Side-chain changes in a minibinder against avian CD40

The surface this binder covers is mostly loop, with acidic, basic and hydrophobic side chains close together and a few strand residues alongside. It belongs to tumor necrosis factor receptor superfamily member 5 (CD40) from neognath birds. The binder is a 65-residue helical protein. All structures and binding effects described here come from computation, and none has been measured in a lab.

Target sequence: MTNCKLSLQITLPCESEQHYEYSGRCCTKCEPGKYMSARCTGTSDSVCQPCGPNEYMDVWNEEDKCLLHKICDQGKALREVNPGNSTFQRQCACTVGYHWNEDCDCCQRNTMCAPGFGAEHPGKIQKKRGYTK

Starting binder: QKQTELDEKKKEFEEFIEALKTKNMKKFSKQQKRRILYKMQRFARKNGLGGPNEIEKIYKKLMKQ

Predicted complex (target, then binder):
């Protein structure tokens, strides 16, 4: 008479971008701006914690840490044009007087005249001109 | 000894990158691509192989293939 408790749990696989399968269960991922500090258990859903300072996560995720924001390195002529937040990455752009060059993946100084001196010190050979964004 | 371990981690990272070059990135979801970026950034951070800027540069090239 006893043990007639059969529970058929056959929701396989998880069908949503917001869920993941763990130990035969369909559990909730962490929303953007958070990371997963603990996976679900038989009695509780995932534990999510906010990203730390200078970190972000822009997708539903099951990661155990957030991504670091990129650095707008002033020494490479980059400046911050959008600080970002916990849900999207910081945006950098070349500072005034520079343009982005895809070949070097860097900022290059704009040329003010066809071959010749710039505004400050002489002695350099011609430079490429143009905008790349 | 410390240099040898660094060289091994660098090789492991480069092998991971090379394996990704054979994949069709158009078949990957945004979440899957972010998981790749996460793995790259975390491994590089743990092993001193580069910061977020260097990792983003590599990632962008991989995602364009």
């Amino acid at each position: 008479m006893t043990n007639c408790k059969l529970s058929l749990q056959i929701t396989l696989p998880c069908e949503s971008e917001q869920h993941y399968e763990y130990s035969g269960r369909c559990c909730t991922k962490c929303e953007p701006g958070k990371y997963m500090s603990a996976r679900c258990t038989g009695t509780s859903d995932s534990v999510c914690q906010p990203c730390g300072p200078n970190e972000y996560m822009d997708v539903w995720n099951e990661e155990d840490k957030c991504l670091l924001h990129k650095i707008c390195d002033q020494g490479k002529a980059l400046r911050e044009v959008n600080p970002g937040n916990s849900t999207f990455q910081r945006q950098c752009a070349c500072t005034v007087g520079y343009h982005w060059n895809e070949d070097c993946d860097c900022c290059q100084r704009n040329t003010m005249c066809a071959p010749g001196f710039g505004a400050e010190h002489p002695g350099k050979i011609q430079k490429k001109r143009g905008y790349t964004k | 000894q410390k240099q040898t371990e660094l060289d091994e981690k660098k090789k492991e990272f480069e092998e991971f990158i090379e394996a990704l070059k054979t994949k069709n990135m158009k078949k990957f979801s945004k979440q899957q691509k972010r998981r790749i970026l996460y793995k790259m950034q975390r491994f590089a951070r743990k092993n001193g192989l580069g910061g977020p800027n260097e990792i983003e540069k590599i990632y962008k090239k991989l995602m364009k293939q």

The binder's second helix lies along target residues 58 to 68, and its third continues past target Ile71 toward Asp105. Substitutions are always in the binder. Each variant is compared with the parent sequence, meaning the best design up to that point.

Arg34Ala changes a second-helix arginine that rests against target Asp58 and Val59 and forms a salt bridge with the aspartate. The result is a large predicted loss, and the parent stays. No reliable bound arrangement emerges, perhaps because alanine gives up both the charge and most of the contact surface.

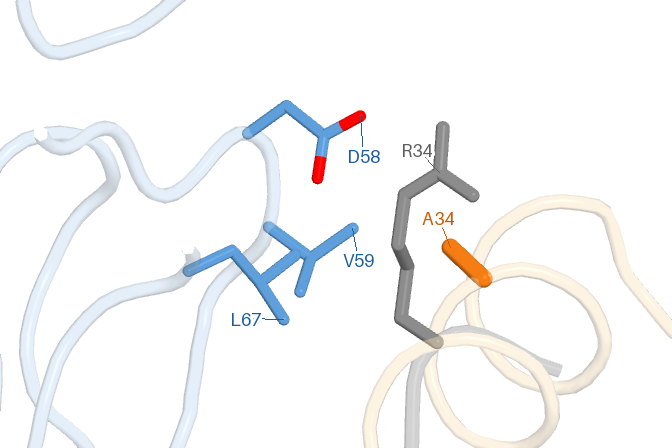
Arg34Ala near target Asp58, Val59 and Leu67, with the old side chain gray, the new one orange and target residues blue. In every panel, a dashed line is a polar contact in that particular model; the text counts only contacts that most of the models share.

In Ile17Val/Lys57Ser, the first-helix isoleucine has no consistent target contact, while the third-helix lysine leans on target Asp105. The pair is predicted to strengthen binding and becomes the parent sequence. Ser57 keeps the contact and adds a hydrogen bond to Asp105, and binder Pro52 now reaches target Ile71. A short hydroxyl side chain may fit beside this carboxylate better than a long lysine, though Val17 could contribute indirectly.

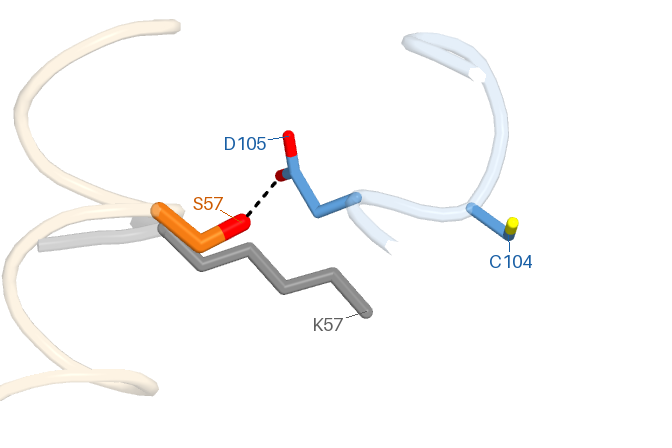
Lys57Ser beside target Cys104 and Asp105.

Tyr38Phe removes the hydroxyl from a second-helix ring that lies against target Glu63 and Lys65, the tyrosine also hydrogen bonding to Asp64. This is computed to be favorable and is carried forward. Phe38 loses the hydrogen bond but touches Leu67 as well as Glu63 and Lys65. Binder Gln41 and Asn53 give up some packing, against target Leu68 and Lys70 respectively. Nonpolar contact seems to matter more at position 38 than the hydrogen bond.

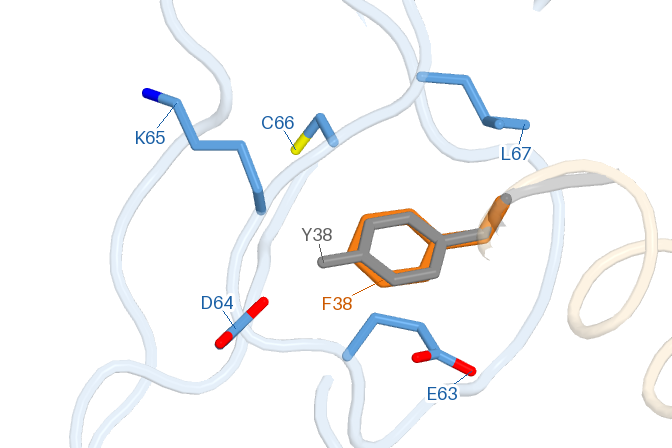
Tyr38Phe alongside target residues Glu63 through Leu67.

Pro52Glu replaces a proline at the start of the third helix, nestled against target Leu68, His69 and Ile71. It is predicted to impair binding severely and is dropped. The complex cannot be modelled with confidence. A flexible, charged side chain is probably a poor substitute for a compact ring among these partly hydrophobic neighbors.

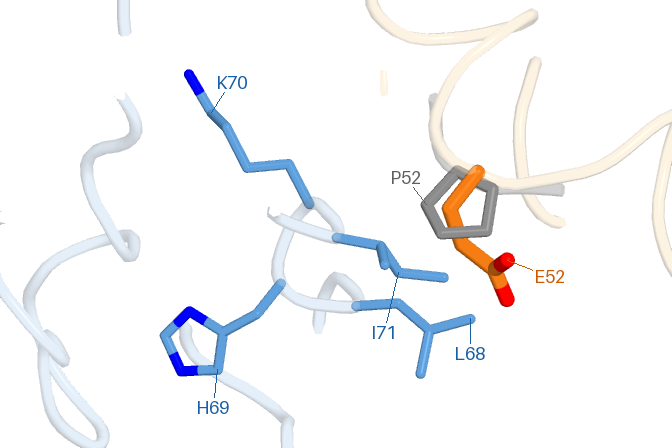
Pro52Glu with target Leu68, His69, Lys70 and Ile71.

Phe38Leu/Arg45Glu alters the ring touching target Glu63, Lys65 and Leu67, along with an arginine lying against target Leu68. This variant is superior by the score, so both substitutions enter the parent sequence. Leu38 retains the ring's partners, while Glu45 only grazes Leu68. Binder Gln41 recovers its packing against Leu68, and binder Arg42 settles against Lys65. Position 38 evidently need not be aromatic, but the gain cannot be assigned to either change alone.

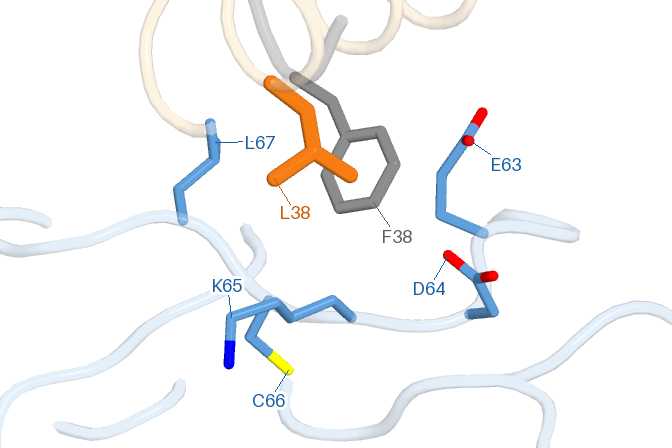
Phe38Leu next to the target stretch from Glu63 to Leu67.

Glu56Gln/Ser57Thr involves a salt bridge to target Lys70 and the hydrogen bond to target Asp105. Predicted binding is essentially unchanged, and the parent is kept. Gln56 loses the bridge and merely brushes target Gln89, whereas Thr57 behaves like serine. This suggests that either small hydroxyl residue serves and that the Lys70 bridge is dispensable.

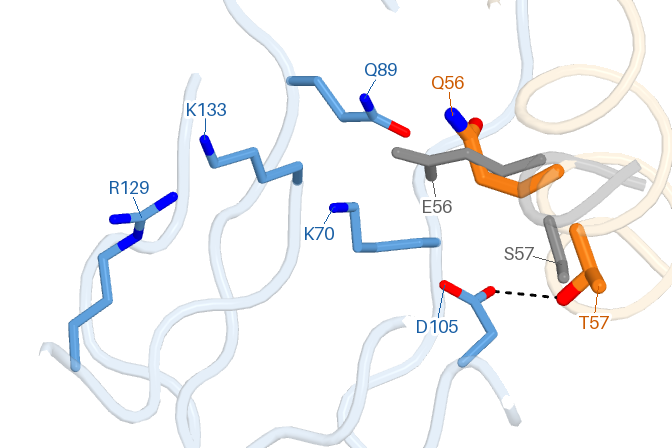
Glu56Gln/Ser57Thr with target Lys70, Gln89 and Asp105 among the residues drawn.

Lys30Arg/Arg42Lys swaps basic residues on the second helix. Lys30 pairs with target Asp58 and touches Val59, and Arg42 pairs with target Asp64 and touches Lys65. The score is about level, so the parent stands. Both salt bridges survive, as does the Val59 contact, though the Lys65 contact goes. Either positive side chain appears adequate at these positions.

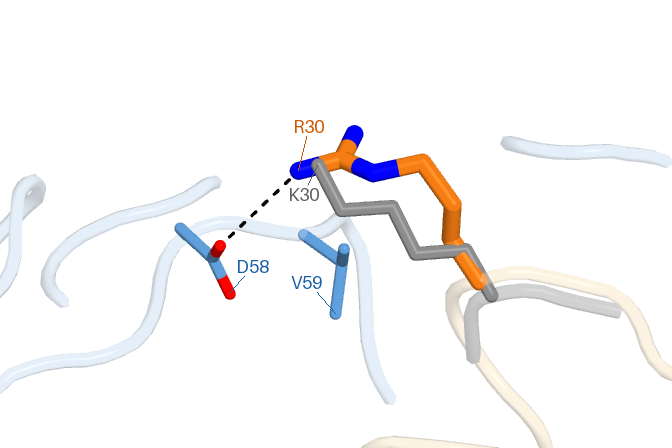
Lys30Arg near target Asp58 and Val59.

Arg34Lys/Glu45Met changes the arginine that now spans target Asp58, Val59 and Leu67, plus the glutamate at the edge of target Leu68. It is predicted to weaken binding and is not kept. Lys34 preserves the Asp58 bridge and Val59 contact but misses Leu67, while Met45 rests on Leu68. Binder Lys30 loses its contacts and binder Gln31 loses its bond to the target Glu17 backbone, although binder Lys61 gains a bridge to Asp105. Loosening at the start of the second helix may be responsible, with either substitution a possible cause.

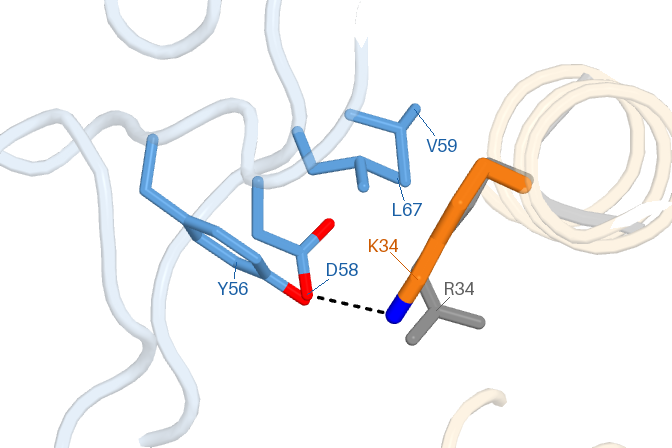
Arg34Lys among target Tyr56, Asp58, Val59 and Leu67.

Lys60Leu/Lys61Glu acts on the third helix, where Lys60 forms a salt bridge with target Asp105 and Lys61 just reaches the same residue. A large predicted loss follows, leaving the parent in place. Leu60 finds no lasting contact, and Glu61 brings negative charge close to Asp105. Replacing attraction with repulsion is the likely explanation.

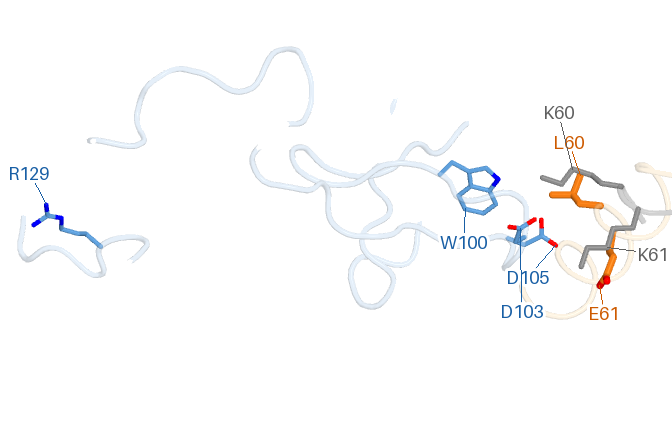
Lys60Leu/Lys61Glu facing target Trp100, Asp103, Asp105 and Arg129.

Arg34Thr/Glu45Val again replaces the arginine contacting target Asp58, Val59 and Leu67 and the glutamate skimming Leu68. It is computed to be roughly neutral, and the parent is retained. Thr34 touches only Val59, and Val45 hardly meets Leu68. Binder Lys61 gains a bridge to Asp105, while binder Lys60 approaches the like-charged target Lys70. The bridge from position 34 is therefore not always required. The contacts do not explain why this variant fares better than those with alanine or lysine, which also differ at other positions.

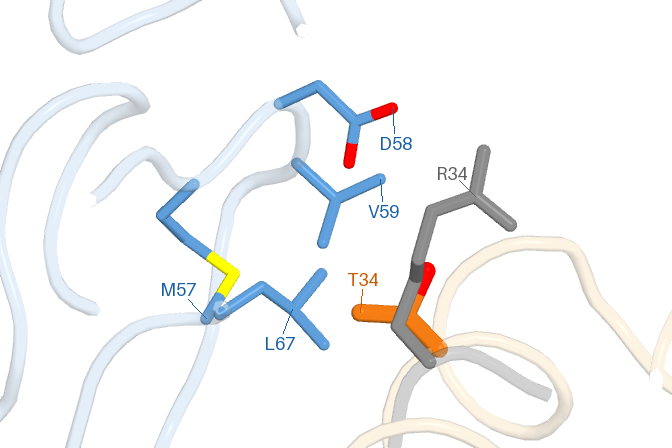
Arg34Thr near target Met57, Asp58, Val59 and Leu67.

Lys10Arg/Asn53Leu combines a first-helix residue lacking steady target contact with a third-helix asparagine that lies against target Lys70 and Ile71 and hydrogen bonds to the Ile71 backbone. The variant is far inferior by the score and is discarded. Arg10 stays clear of the target, Leu53 touches Leu78 instead, and binder Pro52 loses Ile71. Leucine's side chain cannot make the backbone hydrogen bond, which plausibly holds this helix in position.

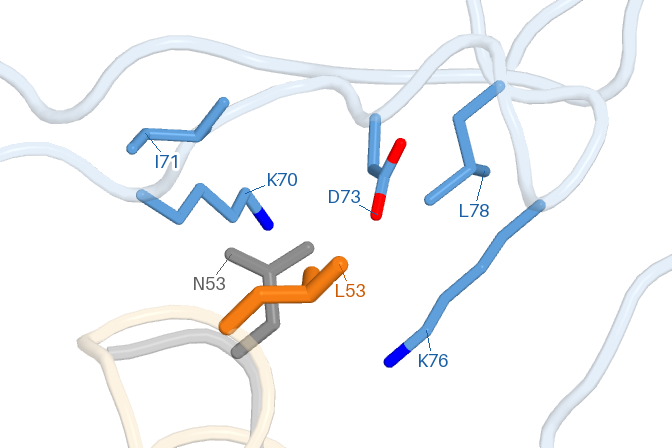
Asn53Leu with target Lys70, Ile71, Asp73, Lys76 and Leu78.

Asn53Leu/Ile58Tyr pairs the same change at the Ile71-bonded asparagine with one at an isoleucine that has no regular target partner. This too is predicted to weaken binding greatly, and the parent remains. Leu53 makes only glancing contact with target Ile71 and Lys76, and Tyr58 makes no steady contact. New bridges from binder Arg35 to target Glu62 and binder Glu45 to target Lys65 do not compensate. Suspicion falls on the shared Leu53, though it is not tested alone.

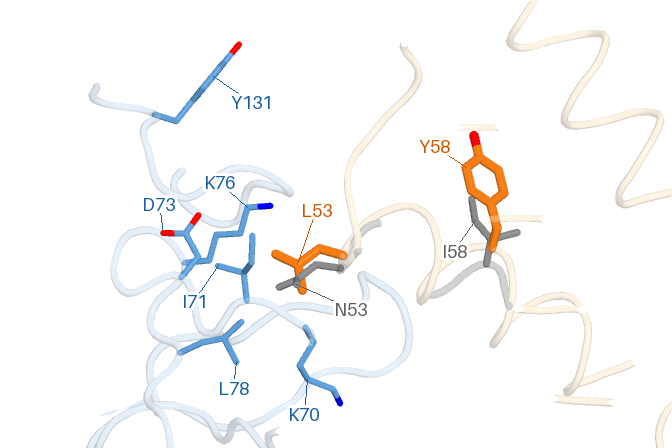
Asn53Leu/Ile58Tyr with target Ile71, Lys76, Leu78 and Tyr131 among the residues drawn.

Pro52Met exchanges the proline, which in this parent touches the target from Leu68 through Ile71, for a longer nonpolar residue. It is computed to be strongly unfavorable and is set aside. Met52 keeps only Leu68, and the bridge from binder Glu56 to target Lys70 disappears. Taken with the glutamate result, this suggests the site depends on proline's shape or backbone rigidity, and that hydrophobicity is not enough.

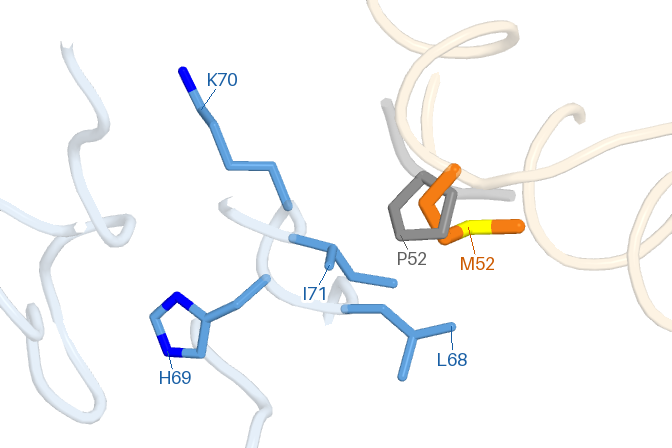
Pro52Met beside target residues Leu68 through Ile71.

Arg35Lys/Leu37Glu changes second-helix residues that form a salt bridge with target Glu63 and a hydrophobic contact with target Leu67, respectively. The predicted loss is large, so neither is adopted. No dependable complex is obtained. Putting a carboxylate against Leu67 looks like the harsher change, since lysine retains arginine's charge, but the effects are not separated.

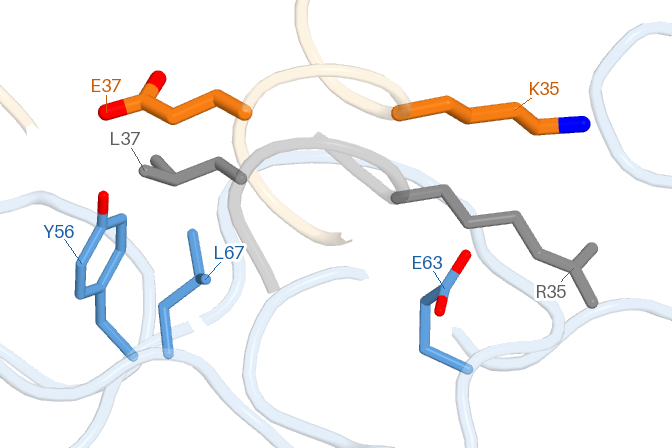
Arg35Lys/Leu37Glu near target Tyr56, Glu63 and Leu67.

In Leu49Val/Glu54Met, the loop leucine has no persistent target contact, and the third-helix glutamate forms a salt bridge with target Lys76. The combination is predicted to impair binding sharply, and the parent holds. The binder's placement becomes uncertain. Methionine cannot supply the charge pair, although valine might also disturb the loop leading into the helix.

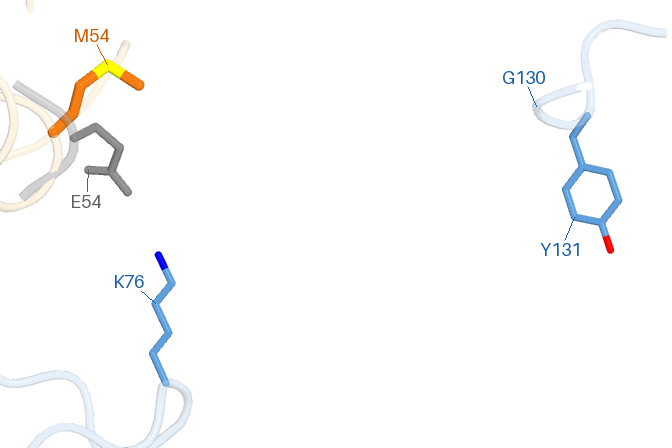
Glu54Met near target Lys76, Gly130 and Tyr131.

Gln31Met/Lys64Trp replaces a second-helix glutamine that touches target Val59 and hydrogen bonds to Lys29 and to the backbones of Glu17 and Trp60, plus a binder lysine that only just meets target Glu102. It is inferior by the score and is not carried on. Met31 rests against target Lys29 and Asn61 without those bonds, and binder Trp64 finds no stable partner. The missing polar network is the most plausible cost.

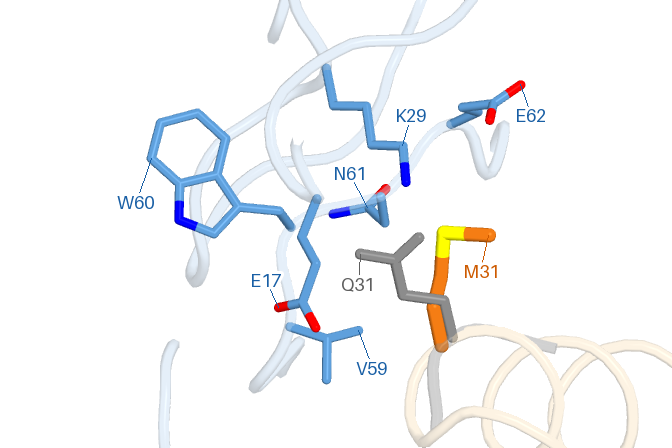
Gln31Met surrounded by target Glu17, Lys29 and Val59 through Glu62.

Gln41Val/Glu54Val alters the glutamine that lies against target Leu68 and hydrogen bonds to its backbone, together with the glutamate paired with target Lys76. It gives a large predicted loss and is left behind. The modelling settles on no trustworthy binding mode. Valine can make neither polar interaction and is a relatively poor helix former, so either substitution could be responsible.

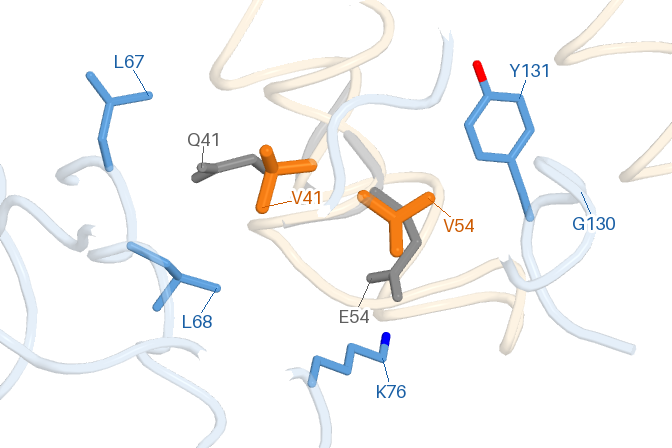
Gln41Val/Glu54Val laid onto the parent's pose, with target Leu67, Leu68 and Lys76 among the residues drawn.

Leu49Ile/Asn53Asp changes the loop leucine, which lacks steady target contact, and the asparagine bonded to the target Ile71 backbone. It is computed to be highly unfavorable, and the parent is unchanged. Ile49 remains without a partner. Asp53 bridges to target Lys76 but loses the backbone bond and sits near the like-charged Asp73. Binder Glu56 and Ser57 also lose their bonds to target Lys70 and Asp105, despite new bridges elsewhere. As with leucine, the absence of asparagine's hydrogen-bond donor may let the helix shift.

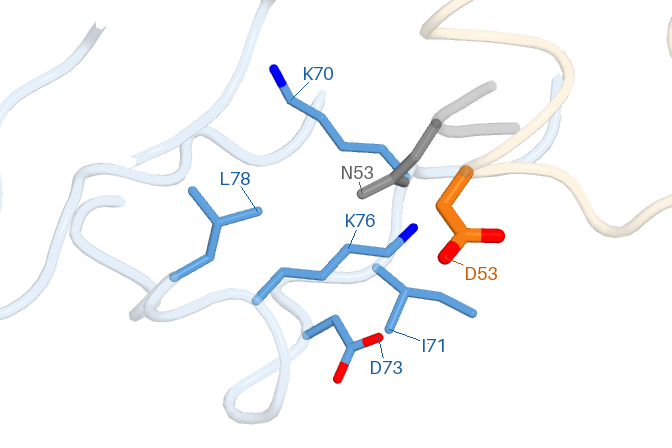
Asn53Asp among target Lys70, Ile71, Asp73, Lys76 and Leu78.

The best design overall is Ile17Val/Tyr38Leu/Arg45Glu/Lys57Ser. It is far superior to the starting binder by the score, and its interface is modelled with confidence.

Final binder: QKQTELDEKKKEFEEFVEALKTKNMKKFSKQQKRRILLKMQRFAEKNGLGGPNEIESIYKKLMKQ

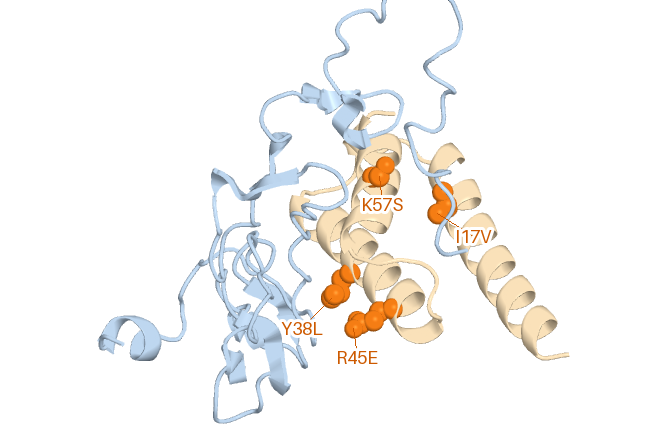
The whole final complex, with the target pale blue, the binder pale orange and side chains that differ from the start as orange spheres.

On the binder's second helix, the predictions favor nonpolar residues at 37 and 38 against target Leu67, glutamines at 31 and 41 to hydrogen bond with the target backbone, and basic residues at 30, 35 and 42 facing target Asp58, Glu63 and Asp64. Arginine is the safest choice at 34, although threonine is tolerated alongside Val45. On the third helix, they favor Pro52 and Asn53 against the target's Leu68 to Ile71 stretch, Glu54 opposite target Lys76, and a small hydroxyl residue at 57 with Lys60 beside target Asp105. Many of these preferences rest on paired substitutions or modelled contacts and are less certain than the one for Pro52.

The predictions argue against replacing that proline, putting negative charge near target Asp73, Asp105 or Leu67, and trading backbone-binding amides for hydrophobic side chains.